The target is a cold-shock domain (CSD) protein from Ensifer, and the binder was an antibody Fv. The site spanned a helical stretch, neighbouring strands and several loops, a surface rich in aromatic and basic side chains.

Target sequence: MITGTIMRFDFNRGYGFVQPEDGSRAVYVDARALYRSGIKSIFPGQTFRFEIWKDEKGRIAARNLRL

Starting design: VH: QVQLPESGPRLVKPSETLSLTCSVSGESITNMYALWTWIRQHPGKGLEWIGNINANGETNYSPSLKTRLTISIDTSKNQFYLRLNSATAADTAVYYCARRGIIYDRSTDTLKYEYVWGQGTTVTVSS VL: DIVMTQSPLSLPVTPGEPASISCRSSQSLLDSEGNNFLDWYLQKPGQSPQLLIYLASNRASGVPDRFSGSGSGTYFTLKISRVEAEDVGVYYCMQSLESPWTFGQGTKVEIK

This is the structural model for those sequences.
Amino acid sequence: MITGTIMRFDFNRGYGFVQPEDGSRAVYVDARALYRSGIKSIFPGQTFRFEIWKDEKGRIAARNLRL
Amino acid sequence: QVQLPESGPRLVKPSETLSLTCSVSGESITNMYALWTWIRQHPGKGLEWIGNINANGETNYSPSLKTRLTISIDTSKNQFYLRLNSATAADTAVYYCARRGIIYDRSTDTLKYEYVWGQGTTVTVSS
Amino acid sequence: DIVMTQSPLSLPVTPGEPASISCRSSQSLLDSEGNNFLDWYLQKPGQSPQLLIYLASNRASGVPDRFSGSGSGTYFTLKISRVEAEDVGVYYCMQSLESPWTFGQGTKVEIK
Repeated sequence: MITGTIMRFDFNRGYGFVQPEDGSRAVYVDARALYRSGIKSIFPGQTFRFEIWKDEKGRIAARNLRL
Repeated sequence: QVQLPESGPRLVKPSETLSLTCSVSGESITNMYALWTWIRQHPGKGLEWIGNINANGETNYSPSLKTRLTISIDTSKNQFYLRLNSATAADTAVYYCARRGIIYDRSTDTLKYEYVWGQGTTVTVSS
Repeated sequence: DIVMTQSPLSLPVTPGEPASISCRSSQSLLDSEGNNFLDWYLQKPGQSPQLLIYLASNRASGVPDRFSGSGSGTYFTLKISRVEAEDVGVYYCMQSLESPWTFGQGTKVEIK
């Protein structure tokens, strides 16, 4: 689990990016990951704990997000 | 089932403000994946996107209407609104409210888009 | 603004025959993740528009499989494999990649 901040989430496109607090590259996050994590609302600057994984399309992405 | 009836005056005089209400039922307007949208259709013409608002009150406006346009949301009433100042005959149209949103289908683990449109209400701008 | 151009604008059809409508955009509708933000709607006479296809090729819930969408980037096609009488109306493409969201002019499909 690492900690990061949601930077941009486009609700129309259904994805955005989380910036890890350690300064590493921003991590892809999509509505599927948020739904599966039970996240019902997000706002700019909100902090999450999450896991990084390689998704089925080979993207470095977030999963199992917690407040 | 989500329903989006539009309401407001059917006749607006030139220079007055065109004001419409969309009453959302079957879903909370606070759904973060919903874009609460206004679209209009001029007589005998195609569709024109006006703008949208999300549950956080963030808006996007058509540049051609932006200087006259306000879209707002009232979460306690489960409603969102269109206000278009300084109406002219060019604003005569059928006005639709719509919800554009993402739905997670857990049985397939996929995202789907749902688009629900209201029935539309005709607004005439005339003396 | 992204301009959406449909062809044809009028399409008389015979029930049971195929139909095809094209849509061109002035800019690519691909986002950075490879999605094409192009939708197809049908507005039947006297009704509100209804979604047929989203993200260029995905059928919306309840849409018959005789409707299919294809294309990428700047050129997209809606096909009806076998037109039925209930398919008459005006078909619109719309891009939702960038504000303002913009529609094609519409294609009127009618029984000849």

All structures and binding effects described here came from computation, and none was measured. Numbering is sequential along each chain, with binder residues marked VH or VL and unmarked residues belonging to the target.

At the start, VH CDR-H1 lay against F11, Y35 and the loop around K40, while CDR-H3 covered the helix from A31 to R36. Both chains converged on N12 and R13, and VL CDR-L1 reached Y15, Y28 and R59. The starting design was the first running best.

The first variant, VH I103L, was predicted to be favorable for binding. This CDR-H3 residue only grazed Y35, whether isoleucine or leucine. Elsewhere, VH L35 took over contact with F11 from VH M32, and VH N56 gained a hydrogen bond to the I42 backbone. Moving the side-chain branch may have let the loops settle differently, but the local contacts did not explain the gain. The swap was carried forward.

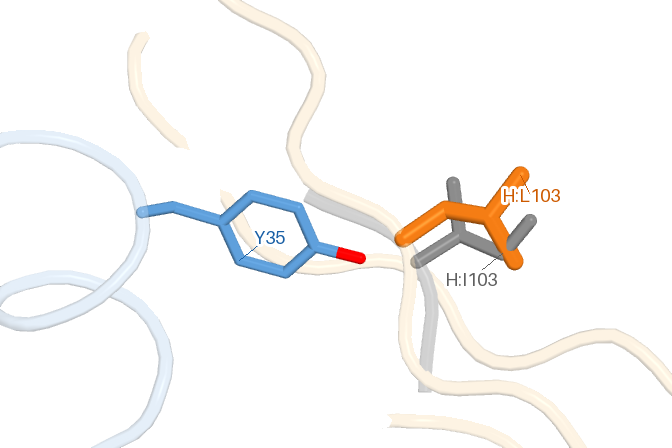
VH I103L beside target Y35, with the old side chain in gray, the new one in orange and target residues in blue. The close-ups each come from a single predicted structure, whose polar contacts are dashed; only those that persist from model to model count as bonds in the text.

The thing to know about VH N56D + VH L111Y + VL S96R is that it greatly weakened the predicted interaction. In CDR-H2, the aspartate lost the hydrogen bond to the I42 backbone, plausibly because a carboxylate lacks asparagine's donor. The tyrosine in CDR-H3 kept R32 but left A31, and VH I102 lost its backbone bond to Y35. The arginine in CDR-L3 added a bond to N12, but brought positive charge to an already basic site. No single swap could be blamed, and all were dropped.

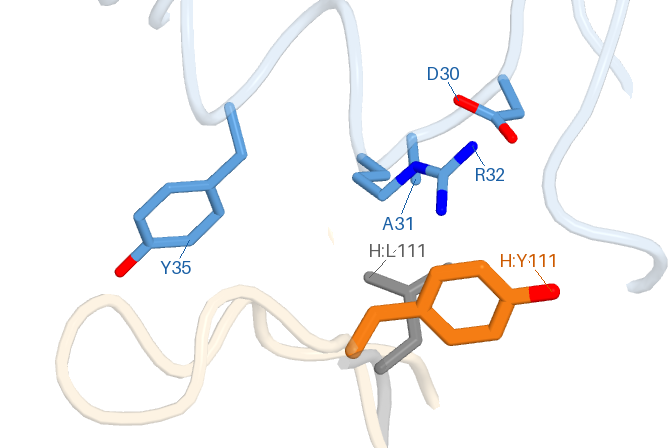
VH L111Y with target D30, A31, R32 and Y35.

When VL S96T was introduced into the running best, modelled binding was essentially unchanged. Serine and threonine both bonded to N12 through their backbone, which would explain why an extra methyl group mattered little. VH Y113 gained contact with R13, but the swap was not kept.

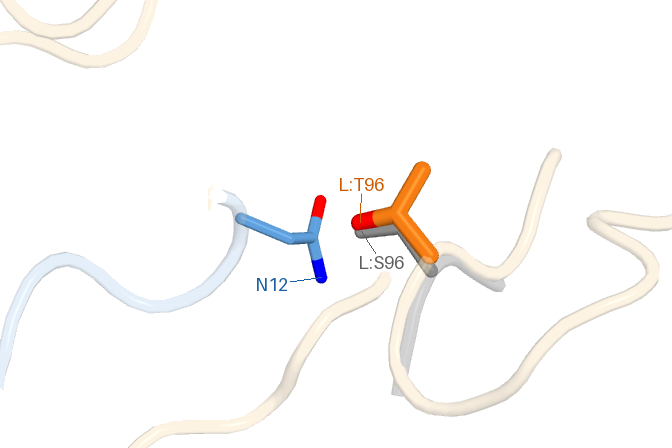
VL S96T next to target N12.

Variant VH Y33F + VH R100D + VL S32K was expected to bind far more loosely than the running best. It could not be placed reliably on the target, so its contacts were unknown. VH Y33 had rested against A31 and Y35 and bonded to the I39 backbone, a bond that phenylalanine has no hydroxyl to make. VH R100 and VL S32 had only brushed N12 and Y15, respectively, but both swaps altered charge near the interface. Any of these could have contributed, and none was retained.

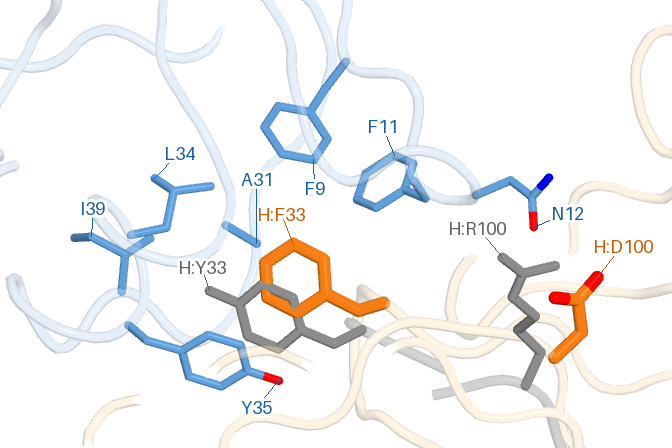
VH Y33F + VH R100D with target F9, F11, N12, A31, L34, Y35 and I39.

For VH M32Y + VH Y33M + VL S96L, the prediction was unfavorable. The new tyrosine at VH 32 kept methionine's contacts with L34 and I39 through I42, added F11 and bonded to the I39 backbone. Methionine at VH 33 held A31 and Y35 and reached F9, but gave up that position's own bond to I39. The VL leucine preserved the backbone bond to N12. A tyrosine one position along apparently could not stand in for the original, though the combined swaps left the cause open. The running best stayed.

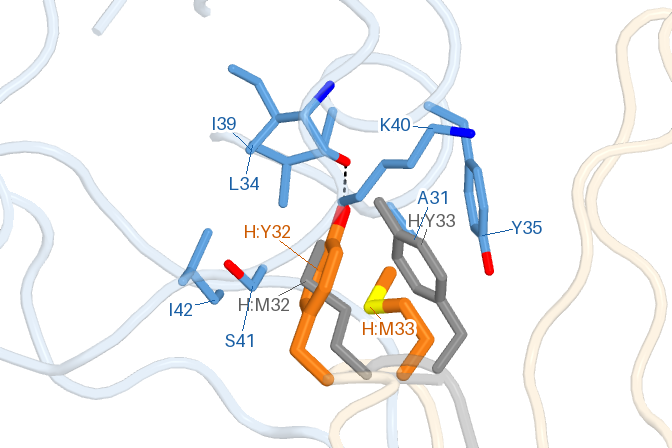
VH M32Y + VH Y33M with target A31, L34, Y35 and I39 through I42.

The point about VH M32S + VH N54H is that it strengthened the computed interaction. Serine gave up methionine's contacts with L34, I39 and K40, stayed against S41 and I42, and bonded to the I42 backbone, while VH N56 lost its bond there. In CDR-H2, histidine lay against F11, which asparagine had scarcely reached. VH Y33 also gained I42. A small polar residue may suit the exposed loop backbone, and a ring may suit F11, but their contributions were not separated. Both were carried forward.

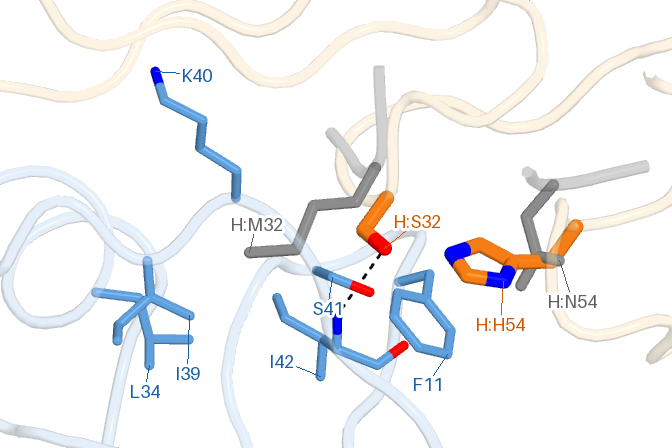
VH M32S + VH N54H with target F11, L34 and I39 through I42.

When VH N56K + VH D109I + VL F37L was introduced, predicted binding fell sharply. Lysine traded contact with P44 for F43 and a hydrogen bond to S41. Isoleucine at VH 109 in CDR-H3 could not replace aspartate's salt bridges to R32 and R36, and the VL leucine barely reached R13, where phenylalanine had rested. Losing both a charge partner and an aromatic face for the target's arginines was a plausible cause. The variant was set aside.

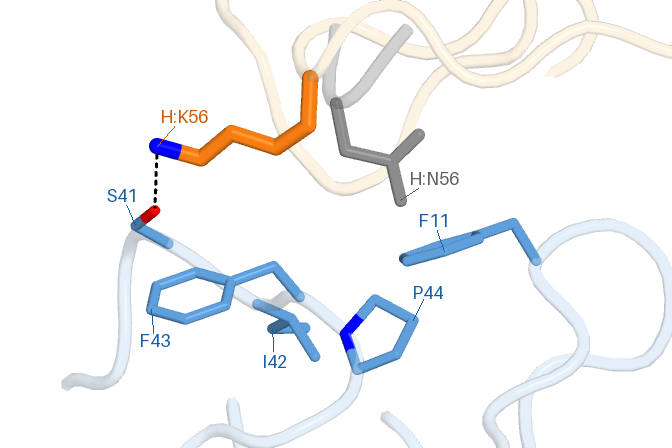
VH N56K with target F11, S41, I42, F43 and P44.

Variant VH L35N + VH E58Y was modelled as a looser binder than the running best. Asparagine bonded to the F11 backbone but lost leucine's snug contact with F11 and N12. Glutamate at VH 58 had been only marginally near F11 and P44, and tyrosine found no lasting partner. The result suggested that nonpolar cover at F11 was worth more than the new bond, although neither swap was tested alone. Neither was kept.

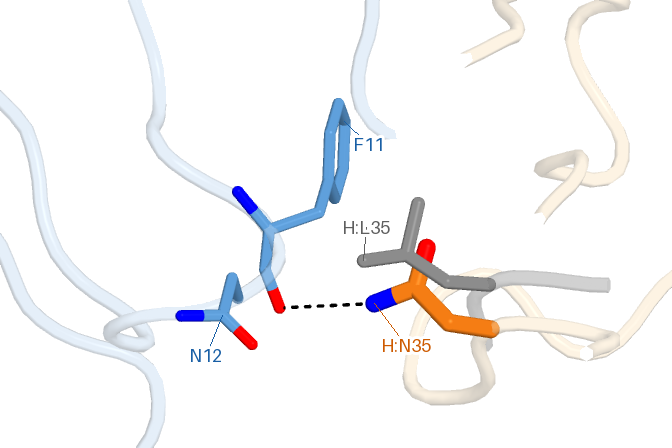
VH L35N with target F11 and N12.

The forecast for VH Y104V + VH D109Y was strongly unfavorable. Valine still met R32 and Y35 but fell short of R36. Tyrosine at VH 109 touched R32 without either salt bridge, so both positions let go of R36. CDR-H1 also lost contacts with L34, S41 and I42. The helix appeared to want a long aromatic side chain and an acid in their original places, and the running best retained both.

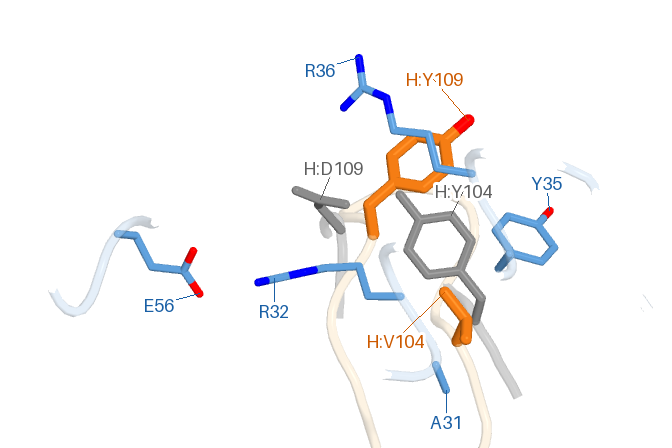
VH Y104V + VH D109Y with target A31, R32, Y35, R36 and E56.

What mattered about VH L111W was that it weakened the predicted interaction. Tryptophan kept A31 and R32 and added D30, and VH Y113 gained contacts with N12. However, VH S32 no longer nestled against I42, and VH Y33 lost A31. The bulky ring may have nudged the binder out of its fit along the helix, which was consistent with the earlier tyrosine variant at this position. Leucine stayed.

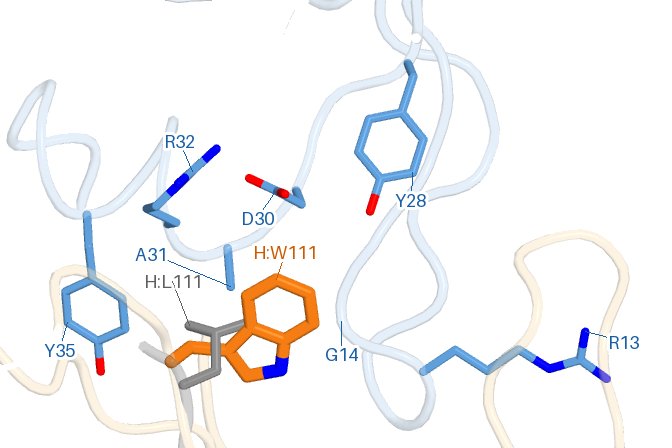
VH L111W with target R13, G14, Y28, D30, A31, R32 and Y35.

With VH N56I in the running best, computed binding stayed about level. Isoleucine touched F11 in place of P44, perhaps exchanging one modest contact for another. Small gains elsewhere, including a backbone bond from VH D109 to R32, brought no net benefit. The swap was not adopted.

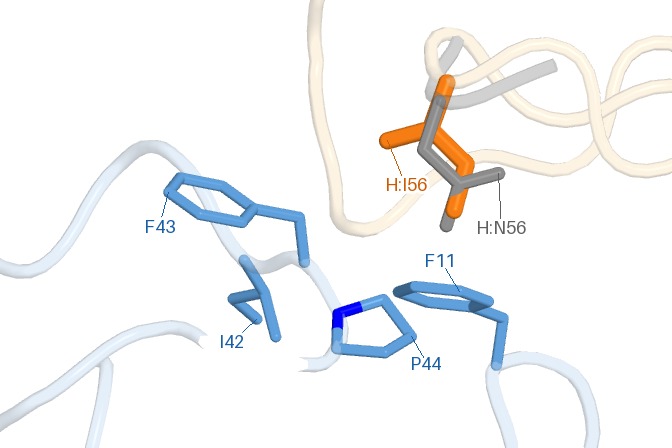
VH N56I with target F11, I42, F43 and P44.

Variant VL L97K was expected to bind on a par with the running best. Both side chains lay along R13, and the backbone hydrogen bond to it persisted. Lysine's aliphatic stem probably served as leucine had, with its charge free to point away. Leucine was retained.

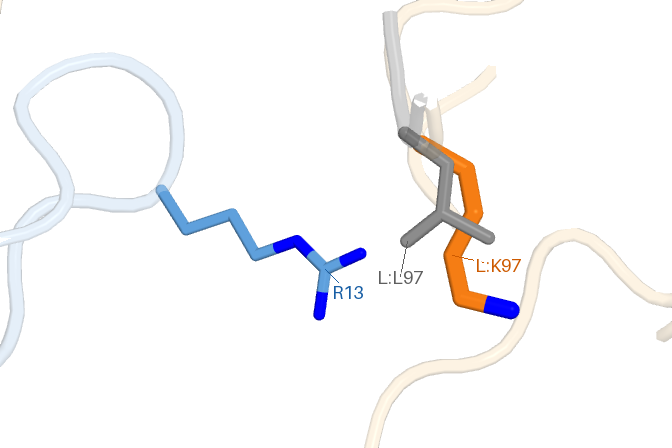
VL L97K beside target R13.

For VH N56H + VL N35S + VL F37W, the prediction was favorable. Histidine spanned F11, F43 and P44, where asparagine had met only P44. In CDR-L1, tryptophan kept phenylalanine's contact with R13, offering a broader ring to the arginine, while neither residue at VL 35 engaged the target consistently. Better aromatic contact at either end of the site could explain the gain, but no swap was isolated. All three were carried forward.

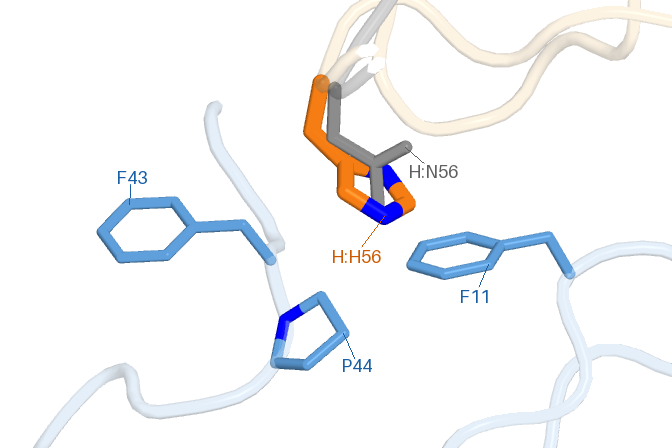
VH N56H with target F11, F43 and P44.

The thing to know about VL L97N is that it left the modelled interaction much as it was. Asparagine kept the backbone bond to R13 and replaced leucine's nonpolar contact with another hydrogen bond. VL D31 also gained a salt bridge to R13. On an exposed arginine, such polar gains may do little more than replace bonds to water. The swap was not kept.

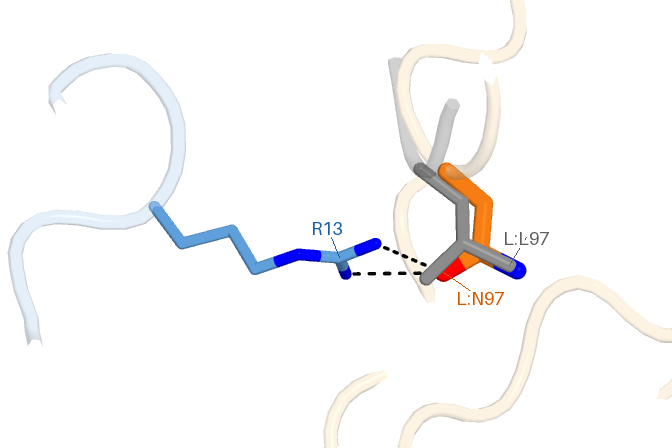
VL L97N beside target R13.

When VL D31Y + VL S96N + VL L97N was introduced, predicted binding hardly moved. Tyrosine lay against R13 and gave up aspartate's hydrogen bond to Y15, while both asparagines preserved the backbone bonds to N12 and R13. VL E33 lost Y28 and its salt bridge to R59. Either those outer contacts contributed little or the new contacts with R13 offset them. The running best was unchanged.

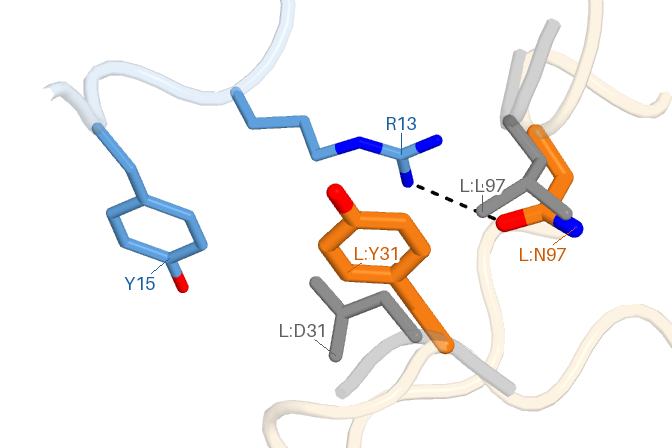
VL D31Y + VL L97N with target R13 and Y15.

Variant VH L35P + VH D109P + VL S32E was computed to be a far looser binder. No dependable model of the complex emerged. VH L35 had covered F11 and N12, VH D109 had supplied two salt bridges and a backbone bond to R32, and VL S32 had just skimmed Y15. Proline removes a backbone donor and restricts loop shape, so either proline could have been disruptive, and the acid at VH 109 was gone as well. The variant was dropped.

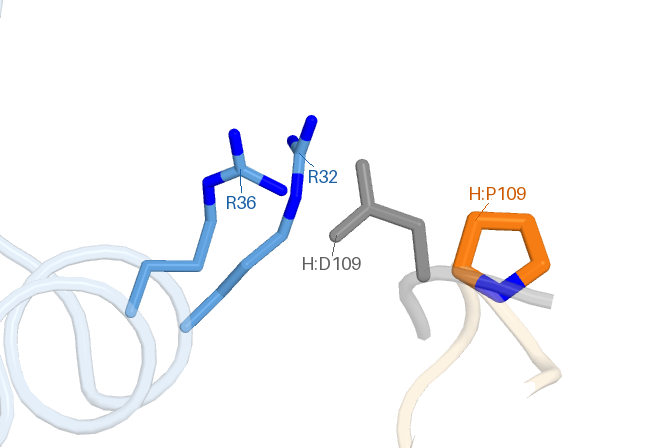
VH D109P, laid onto the pose of the running best, with target R32 and R36.

VH I102V + VL S96D had no appreciable predicted effect. Valine in CDR-H3 kept the backbone bond to Y35 and touched G14. Aspartate kept the backbone bond to N12 and added a further hydrogen bond to it. Both positions seemed to work mainly through their main chain, which would account for the tolerance. Neither swap was adopted.

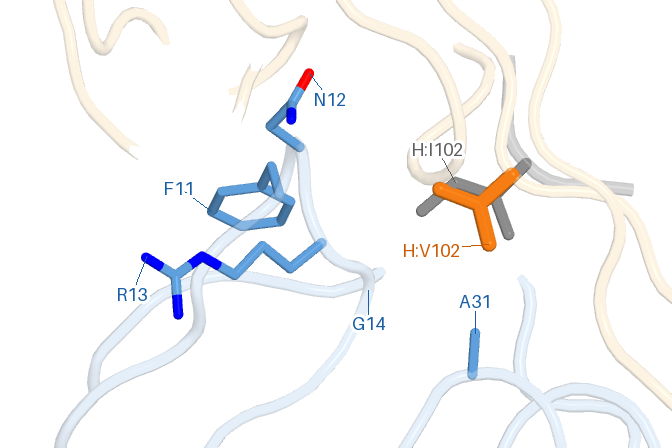
VH I102V with target F11, N12, R13, G14 and A31.

The point about VH Y33V is that it greatly weakened the predicted interaction. Tyrosine had touched A31, L34, Y35 and I42 and bonded to the I39 backbone, whereas valine reached only Y35. VH S32 gained a bond to the K40 backbone but no longer sat against I42. As a lone swap, this gave the clearest evidence that the tyrosine served as an anchor between helix and loop, and it fitted the earlier variants with phenylalanine and methionine there. Tyrosine stayed.

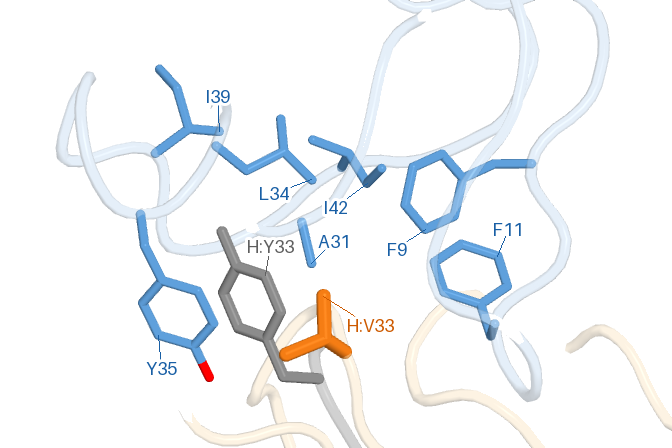
VH Y33V with target F9, F11, A31, L34, Y35, I39 and I42.

The overall best design carried VH M32S + VH N54H + VH N56H + VH I103L + VL N35S + VL F37W. It was predicted to bind far better than the start, and its interface was modelled with confidence.

Final design: VH: QVQLPESGPRLVKPSETLSLTCSVSGESITNSYALWTWIRQHPGKGLEWIGNIHAHGETNYSPSLKTRLTISIDTSKNQFYLRLNSATAADTAVYYCARRGILYDRSTDTLKYEYVWGQGTTVTVSS VL: DIVMTQSPLSLPVTPGEPASISCRSSQSLLDSEGSNWLDWYLQKPGQSPQLLIYLASNRASGVPDRFSGSGSGTYFTLKISRVEAEDVGVYYCMQSLESPWTFGQGTKVEIK

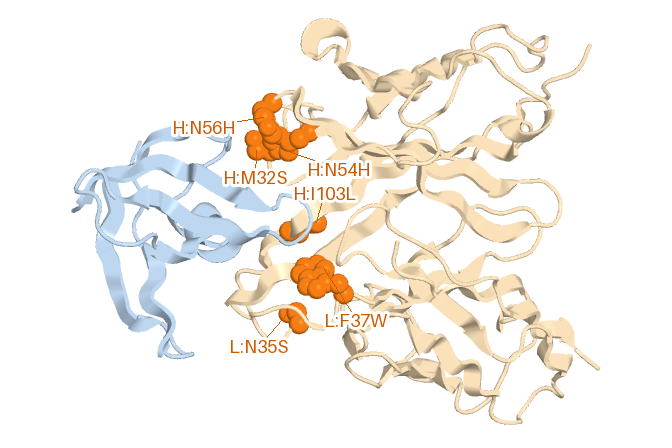
The whole final complex, with the target in pale blue, the binder in pale orange and side chains that differ from the start as orange spheres.

For this target, the predictions favored a tyrosine at VH 33, filling the space among A31, L34, Y35 and I42 and bonding to the I39 backbone. Along the helix, they favored an aromatic residue at VH 104, an acid at VH 109 facing R32 and R36, and a moderately sized leucine at VH 111. Around F11, F43 and P44, they favored leucine at VH 35 and histidine rings at VH 54 and VH 56, with a small polar residue at VH 32 by the I42 backbone and an aromatic face at VL 37 against R13. Apart from VH 33 and VH 111, these preferences rested on combined swaps.

Backbone bonds from VH 102, VL 96 and VL 97 held Y35, N12 and R13, respectively. Those positions tolerated modest side-chain changes, but extra hydrogen bonds there brought no predicted gain. The predictions argued against shrinking VH Y33 or putting a large ring at VH 111 and, less directly, against removing the acid at VH 109, stripping nonpolar cover from F11 or placing proline at VH 35 or VH 109.